# Side-chain substitutions in a minibinder against a bacterial recombinase

The target is a bacterial protein containing a resolvase/invertase-type recombinase catalytic domain. The site lies along a helix, nearby strands and their connecting loops, where hydrophobic side chains sit among charged and polar ones.

Target sequence: MRTKTVVIYARVSSIGDRQSTDRQVKDLTDYAVYQKMEVRKVFEEHISGAKKNDERPVLCEAIKYCKENRIDVLLVSELSRLGRNAFEVLASVKDLLDCGIHLYIQKEQFMLLDKEANHLCLLLS

The binder has 91 residues arranged in three helices.

Starting sequence: SAAAERAARRRRVLNKMRQFLREVEEEYANPTPEQREETRDGIRALTDLKGHAERRLARAEREGISPELRQQLRELVEVYAELERRFEGLL

Structure prediction before any mutation:
Amino acid sequence: MRTKTVVIYARVSSIGDRQSTDRQVKDLTDYAVYQKMEVRKVFEEHISGAKKNDERPVLCEAIKYCKENRIDVLLVSELSRLGRNAFEVLASVKDLLDCGIHLYIQKEQFMLLDKEANHLCLLLS
Amino acid sequence: SAAAERAARRRRVLNKMRQFLREVEEEYANPTPEQREETRDGIRALTDLKGHAERRLARAEREGISPELRQQLRELVEVYAELERRFEGLL
Repeated sequence: MRTKTVVIYARVSSIGDRQSTDRQVKDLTDYAVYQKMEVRKVFEEHISGAKKNDERPVLCEAIKYCKENRIDVLLVSELSRLGRNAFEVLASVKDLLDCGIHLYIQKEQFMLLDKEANHLCLLLS
Repeated sequence: SAAAERAARRRRVLNKMRQFLREVEEEYANPTPEQREETRDGIRALTDLKGHAERRLARAEREGISPELRQQLRELVEVYAELERRFEGLL
């Protein structure tokens, strides 16, 4: 049985909001441990949610890491971490889909992209 | 039931996406040239996502598998089409 590998991405709007970042990472790590998944790396970014994705170097690095290391799942606390608006969220979702990387959204408690269970079922379940 | 829980989560995600769209519509009501370009990029992404979902749906229909999967894919295609139309309306 192959252990699924995961990457955590957490974002906060200010450098002083360490408790929110720590909470996101803790909650996502607990989820991964409960699901018997291996957390390969944690990416934290302190940047305004109003910034474009091309001004979010840590998010870009996280996605690149997932691609290069064949990570199974990207874990985020909510959709808004993936972009400043629906356009950028959708672009991030498409980028992950094109690479076969699953997306888990903790606030909604479900897997957004799940290649193993017919990848778009979990967008809707 | 498991199916009911999946449907409820699906509706919650769809509502979240609609909320994002409304926020975009308010912000981009009088768009700058950069905002128009971003809208065109978003439409292209939506068209691609919709196409992927349509291909998955056609495959599932052709193979006669999982009525639940087929229904989920139809709803997803409808959401992407709705978002595509609304974003086109911002241009």

All structures and binding outcomes here come from computation, not measurement. Each variant is built on and compared with the reference, the best design so far, which at first is the starting sequence.

## Tyr28 to Trp

Tyr28, on the binder's first helix, hydrogen-bonds to target Arg84 and rests against target Phe87. Substituting Trp is predicted to leave the binder about as potent as the reference, so Tyr stays. The variant cannot be placed reliably on the target, which leaves the new ring's contacts unknown.

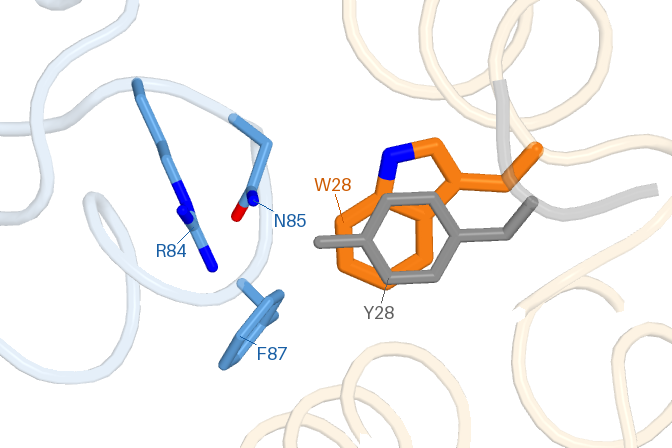
Tyr28 to Trp near target Arg84, Asn85 and Phe87, with the old side chain in gray, the new one in orange and target residues in blue. In every panel, a dashed line is a polar contact in that particular model; only those that persist from model to model count as bonds in the text.

## Leu49 to Tyr

Leu49, on the binder's second helix, lies against target Leu90 and Lys94. Should Tyr take its place, the target is expected to be held more weakly, and Leu is kept. A large ring with a polar tip may fit poorly here, though the modelled arrangement is too uncertain to tell.

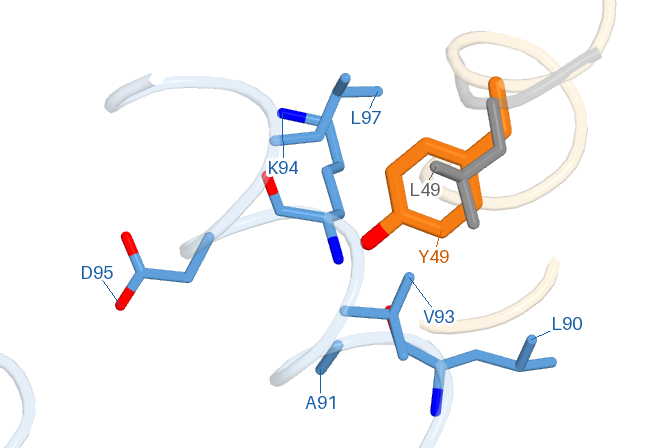
Leu49 to Tyr, overlaid on the reference pose, near target Leu90, Val93, Lys94 and Leu97.

## Ala45 to Thr

One turn earlier, binder Ala45 only grazes target Lys94. With Thr here, the story is better predicted binding, and this variant becomes the reference.

Thr45 reaches target Leu90, suggesting that its extra methyl group covers hydrophobic surface beyond alanine's reach. The binder also shifts, bringing its Leu21 against target Ala86 and breaking the salt bridge from its Glu38 to target Lys52.

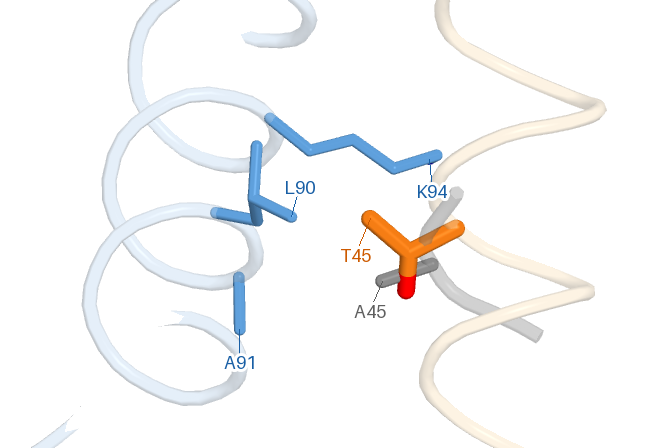
Ala45 to Thr beside target Leu90, Ala91 and Lys94.

## Thr39 to Phe

Thr39, also on the second helix, now makes only light contact with target Phe87. Changing it to Phe gives a predicted loss of affinity, so the reference stands. Two aromatic rings might pair well in principle, but no dependable pose emerges to show what happens to them.

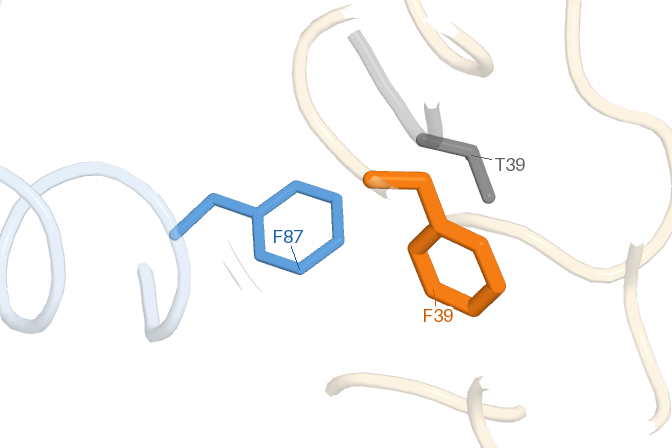
Thr39 to Phe beside target Phe87.

## Tyr28 to Leu

In the current reference, binder Tyr28 just brushes target Asn85. Per the model, binding moves downward with Leu, and Tyr is retained.

Leu28 scarcely reaches target Phe87, and the binder settles with its Glu38 close to target Glu88. Both the missing aromatic surface and repulsion between these two acids could contribute.

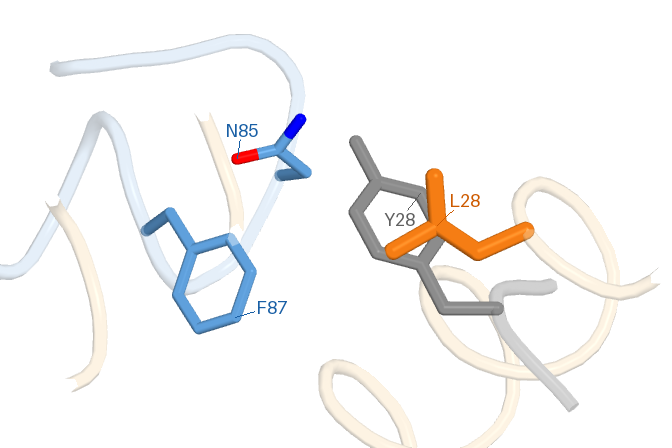
Tyr28 to Leu with target Asn85 and Phe87.

## Phe20 to Met and Gln72 to Glu

Phe20, on the binder's first helix, sits against target Leu79, Ser80 and Ala86, while Gln72, on the third, grazes target Cys121. When they become Met and Glu respectively, predicted binding goes up sharply. Both substitutions enter the reference.

Met20 contacts target Ser80, Asn85, Ala86 and Val89, whereas Glu72 has no consistent partner. The binder repositions so that its Arg6, Arg9 and Val13 meet target Phe110, Gln109 and Ile105, respectively. Its Lys16 escapes the like charge of target Lys107, and its Leu21 eases away from target Ala86. Flexible methionine may let the first helix seat better than a rigid ring does, but neither substitution is tested alone, so the gain belongs to the pair.

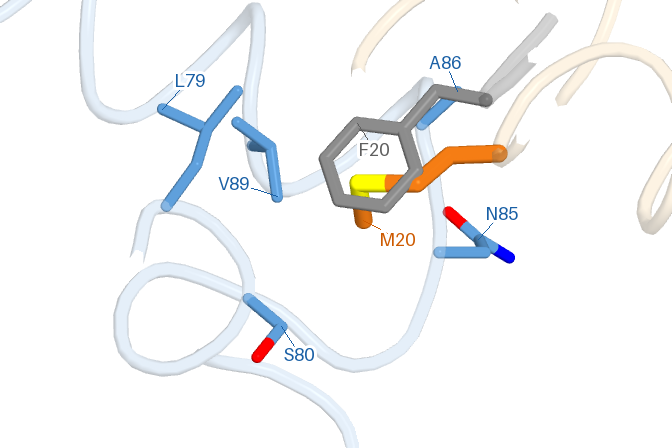
Phe20 to Met among target Leu79, Ser80, Asn85, Ala86 and Val89.

## Arg9 to Met

Arg9, early in the binder's first helix, lies across the target's strand residues Gln109 and Phe110. Met here may make the binder less potent, according to the prediction, and is not carried forward.

Met9 keeps only the Gln109 contact. As the pose changes, binder Arg6 also leaves target Phe110, and two more distant contacts disappear. Arginine's long chain and flat, charged tip probably suit this aromatic patch better.

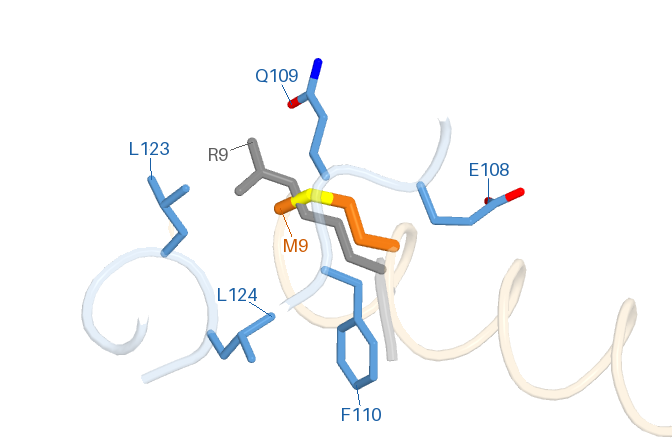
Arg9 to Met near target Glu108, Gln109 and Phe110.

## Arg56 to Tyr

Arg56, on the binder's second helix, leans on target Asp114 and hydrogen-bonds to its backbone. If Tyr is adopted, the target is expected to be held about equally tightly, so the reference is unchanged.

Tyr56 meets target Asn118 instead, and the binder shifts, gaining and losing contacts elsewhere. One foothold seems to be traded for another of similar value.

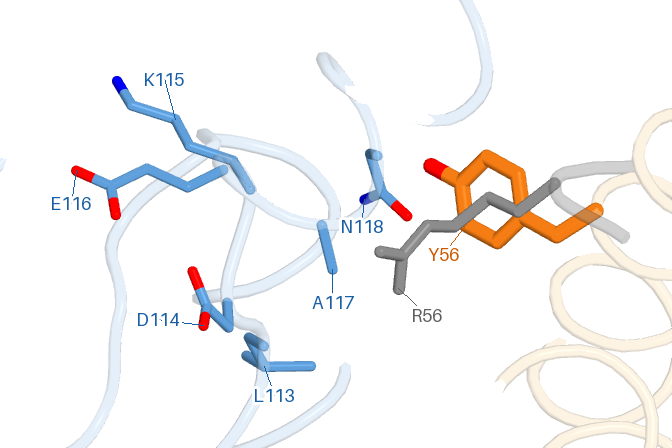
Arg56 to Tyr along the target stretch from Leu113 to Asn118.

## Lys16 to Trp

Lys16, on the binder's first helix, rests against target Leu79. The verdict on Trp is far worse predicted binding, and Lys remains.

Trp16 touches both Leu79 and Ser80 of the target, and binder Arg12 gains a salt bridge to target Glu108. However, the binder moves, pulling its Arg6, Val13 and Met17 off target Phe110, Ile105 and Leu79, respectively. The bulky ring likely makes its own contacts at the expense of its neighbours' packing.

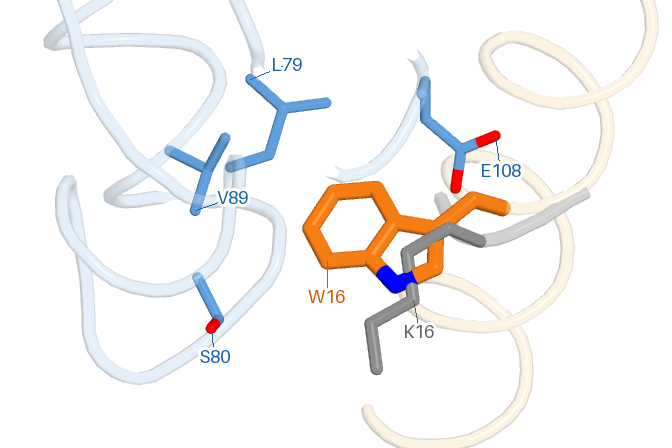
Lys16 to Trp with target Leu79, Ser80, Val89 and Glu108.

## Leu21 to Ile

Binder Leu21, next to Met20, has only a glancing contact with target Ala86. The Ile variant comes out roughly level in predicted affinity and is not adopted.

Ile21 touches Ala86 just as lightly, as might be expected from a side chain of the same size. Binder Glu38 gains a hydrogen bond to target Asn85, with no evident benefit.

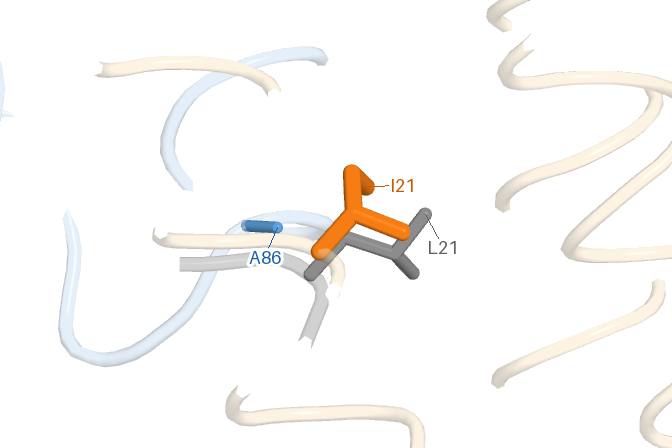
Leu21 to Ile beside target Ala86.

## Arg9 to Gln and Glu34 to Gln

Binder Arg9 contacts target Gln109 and Phe110, while Glu34, on the second helix, forms a salt bridge with target Lys52. With Gln at both positions, modelled binding moves downward, and neither substitution is kept.

Gln9 preserves both contacts and adds a hydrogen bond to the backbone of Gln109, but neutral Gln34 gives up the salt bridge. The binder also shifts, and among other losses its Arg6 again leaves target Phe110. Either missing charge could be responsible.

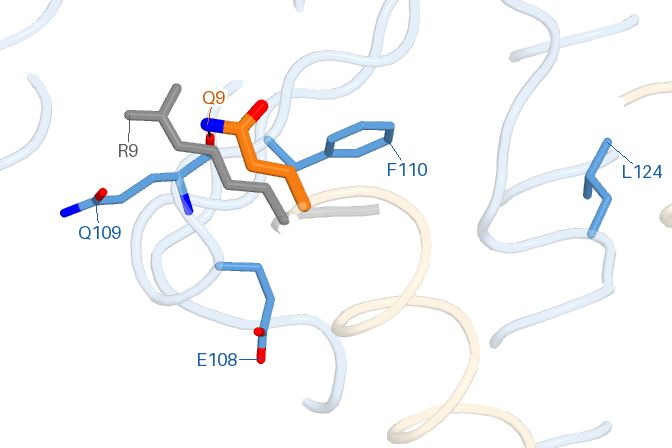
Arg9 to Gln near target Glu108, Gln109, Phe110 and Leu124.

## Tyr28 to Trp on the current reference

With Thr45, Met20 and Glu72 in place, binder Tyr28 lies against target Phe87. On changing it to Trp, predicted binding essentially stays put, as does the reference.

Trp28 keeps the Phe87 contact. Taken with the Leu variant, this suggests that the position favors an aromatic ring and accepts either of these two.

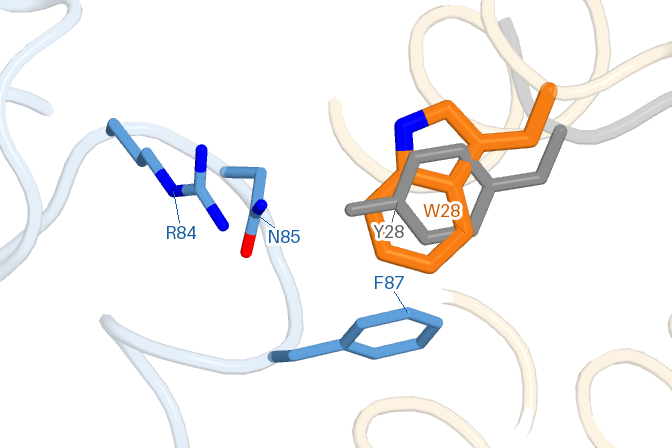
Tyr28 to Trp with target Arg84, Asn85 and Phe87.

## Arg12 to His

Arg12, on the binder's first helix, is only just in contact with target Glu108. His is predicted to render the binder less potent, so Arg stays.

His12 actually sits against Glu108 and hydrogen-bonds to it, so the local contacts do not explain the result. The cost may lie in the accompanying shift, which separates binder Val13 from target Ile105 and loosens binder Arg56 against target Asp114.

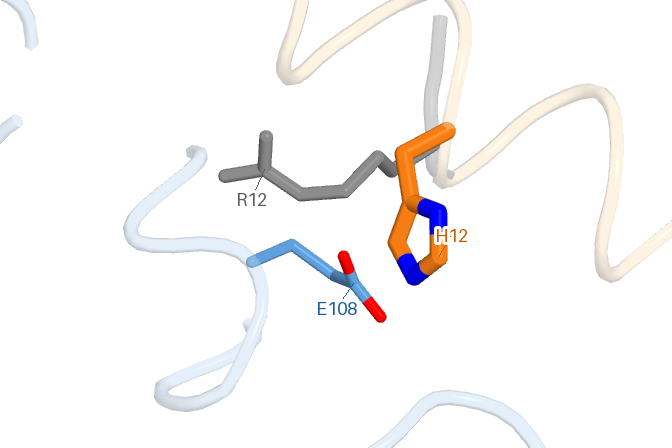
Arg12 to His beside target Glu108.

## Leu49 to Gly

Binder Leu49 still covers target Leu90 and Lys94. Should it become Gly, the computed hold on the target is far weaker, and Leu is retained.

Gly49 makes no lasting contact. In the altered pose, binder Thr45 loses target Lys94, and binder Tyr28 and Glu38 lose target Phe87. Removing the side chain probably leaves a hydrophobic gap, and glycine's flexibility may also destabilize the helix.

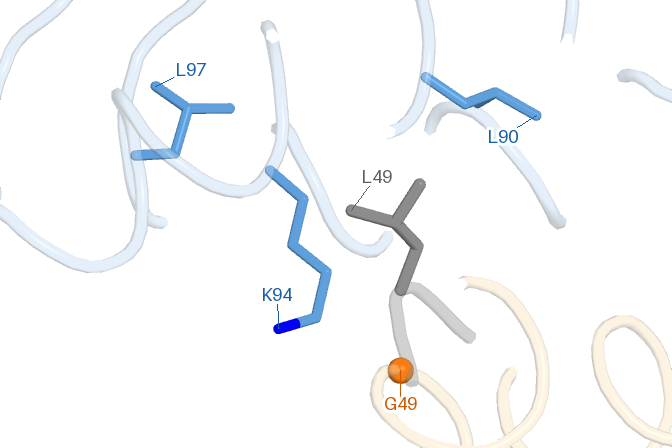
Leu49 to Gly facing target Leu90, Lys94 and Leu97.

## Leu21 to Ala

Binder Leu21 remains at the margin of the interface, skimming target Ala86. The upshot of Ala here is better predicted binding, and the variant becomes the reference.

Ala21 itself hardly touches Ala86, and the changes appear around it. Binder Met20 gains target Leu79, binder Val24 gains target Ala86, and binder Glu38 hydrogen-bonds to target Asn85, while a few contacts go, including Met20 with Asn85. Since Ile makes little difference, smaller size may be what lets the neighbours settle, perhaps helped by alanine's preference for helices.

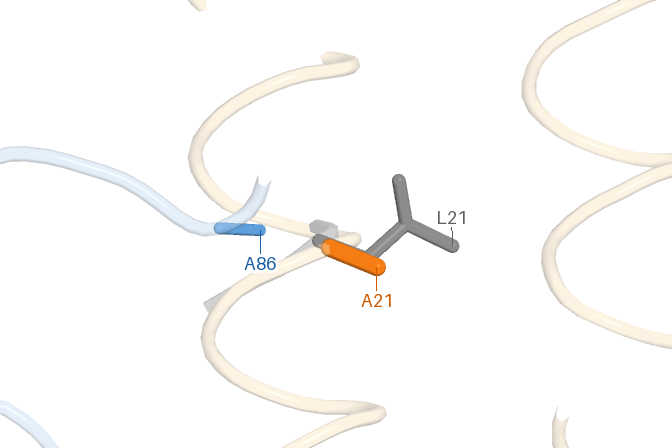
Leu21 to Ala beside target Ala86.

## Lys16 to Asp

Binder Lys16 still lies against target Leu79, and Asp both shortens it and reverses its charge. The result is near parity in predicted affinity, so Lys stays.

Asp16 has little contact with Leu79, while binder Arg12 gains a salt bridge to target Glu108, which may compensate. Set beside the Trp variant, this suggests that bulk matters more than charge here.

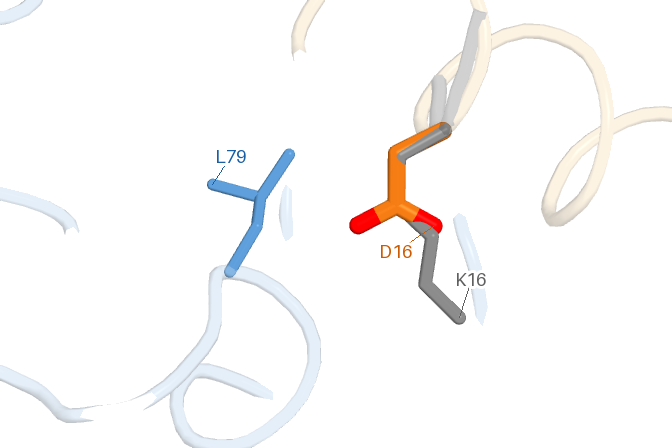
Lys16 to Asp beside target Leu79.

## The final design: Phe20 to Met, Leu21 to Ala, Ala45 to Thr and Gln72 to Glu

The best design in the series carries these four substitutions. Its predicted binding is far better than that of the start, and its interface is modelled with confidence.

Final sequence: SAAAERAARRRRVLNKMRQMAREVEEEYANPTPEQREETRDGIRTLTDLKGHAERRLARAEREGISPELRQELRELVEVYAELERRFEGLL

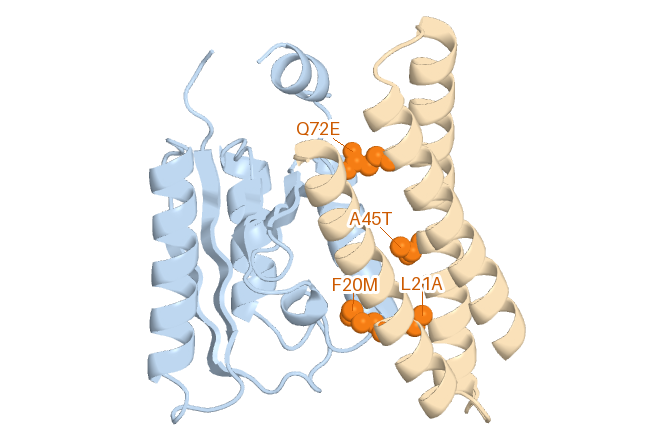
The final complex, with the target in pale blue, the binder in pale orange and the side chains that differ from the start as orange spheres.

## What this target wants from a binder

The predictions favor an interface carried by the binder's first two helices. On the first, Arg6, Arg9, Arg10 and Val13 gather around target Phe110, while hydrophobic Met17, Met20 and Val24 cover the patch containing target Leu79, Ala86 and Val89. Flexible Met is favored at binder position 20, at least together with Glu72, as are small Ala at 21, an aromatic ring at 28 and Arg at 9 and 12.

On the second helix, the favored side chains are of moderate size, with Thr45, Leu46 and Leu49 against target Leu90. Acids flank them: binder Glu34, Glu38 and Asp48 pair with target Lys52, Arg84 and Lys94, respectively, although none of these salt bridges is tested alone.

The predictions argue against Trp at binder position 16, Leu at 28, Phe at 39, and either Gly or Tyr at 49. Above all, they favor side chains that let the rest of the binder stay well seated, since a new local contact can come with losses elsewhere.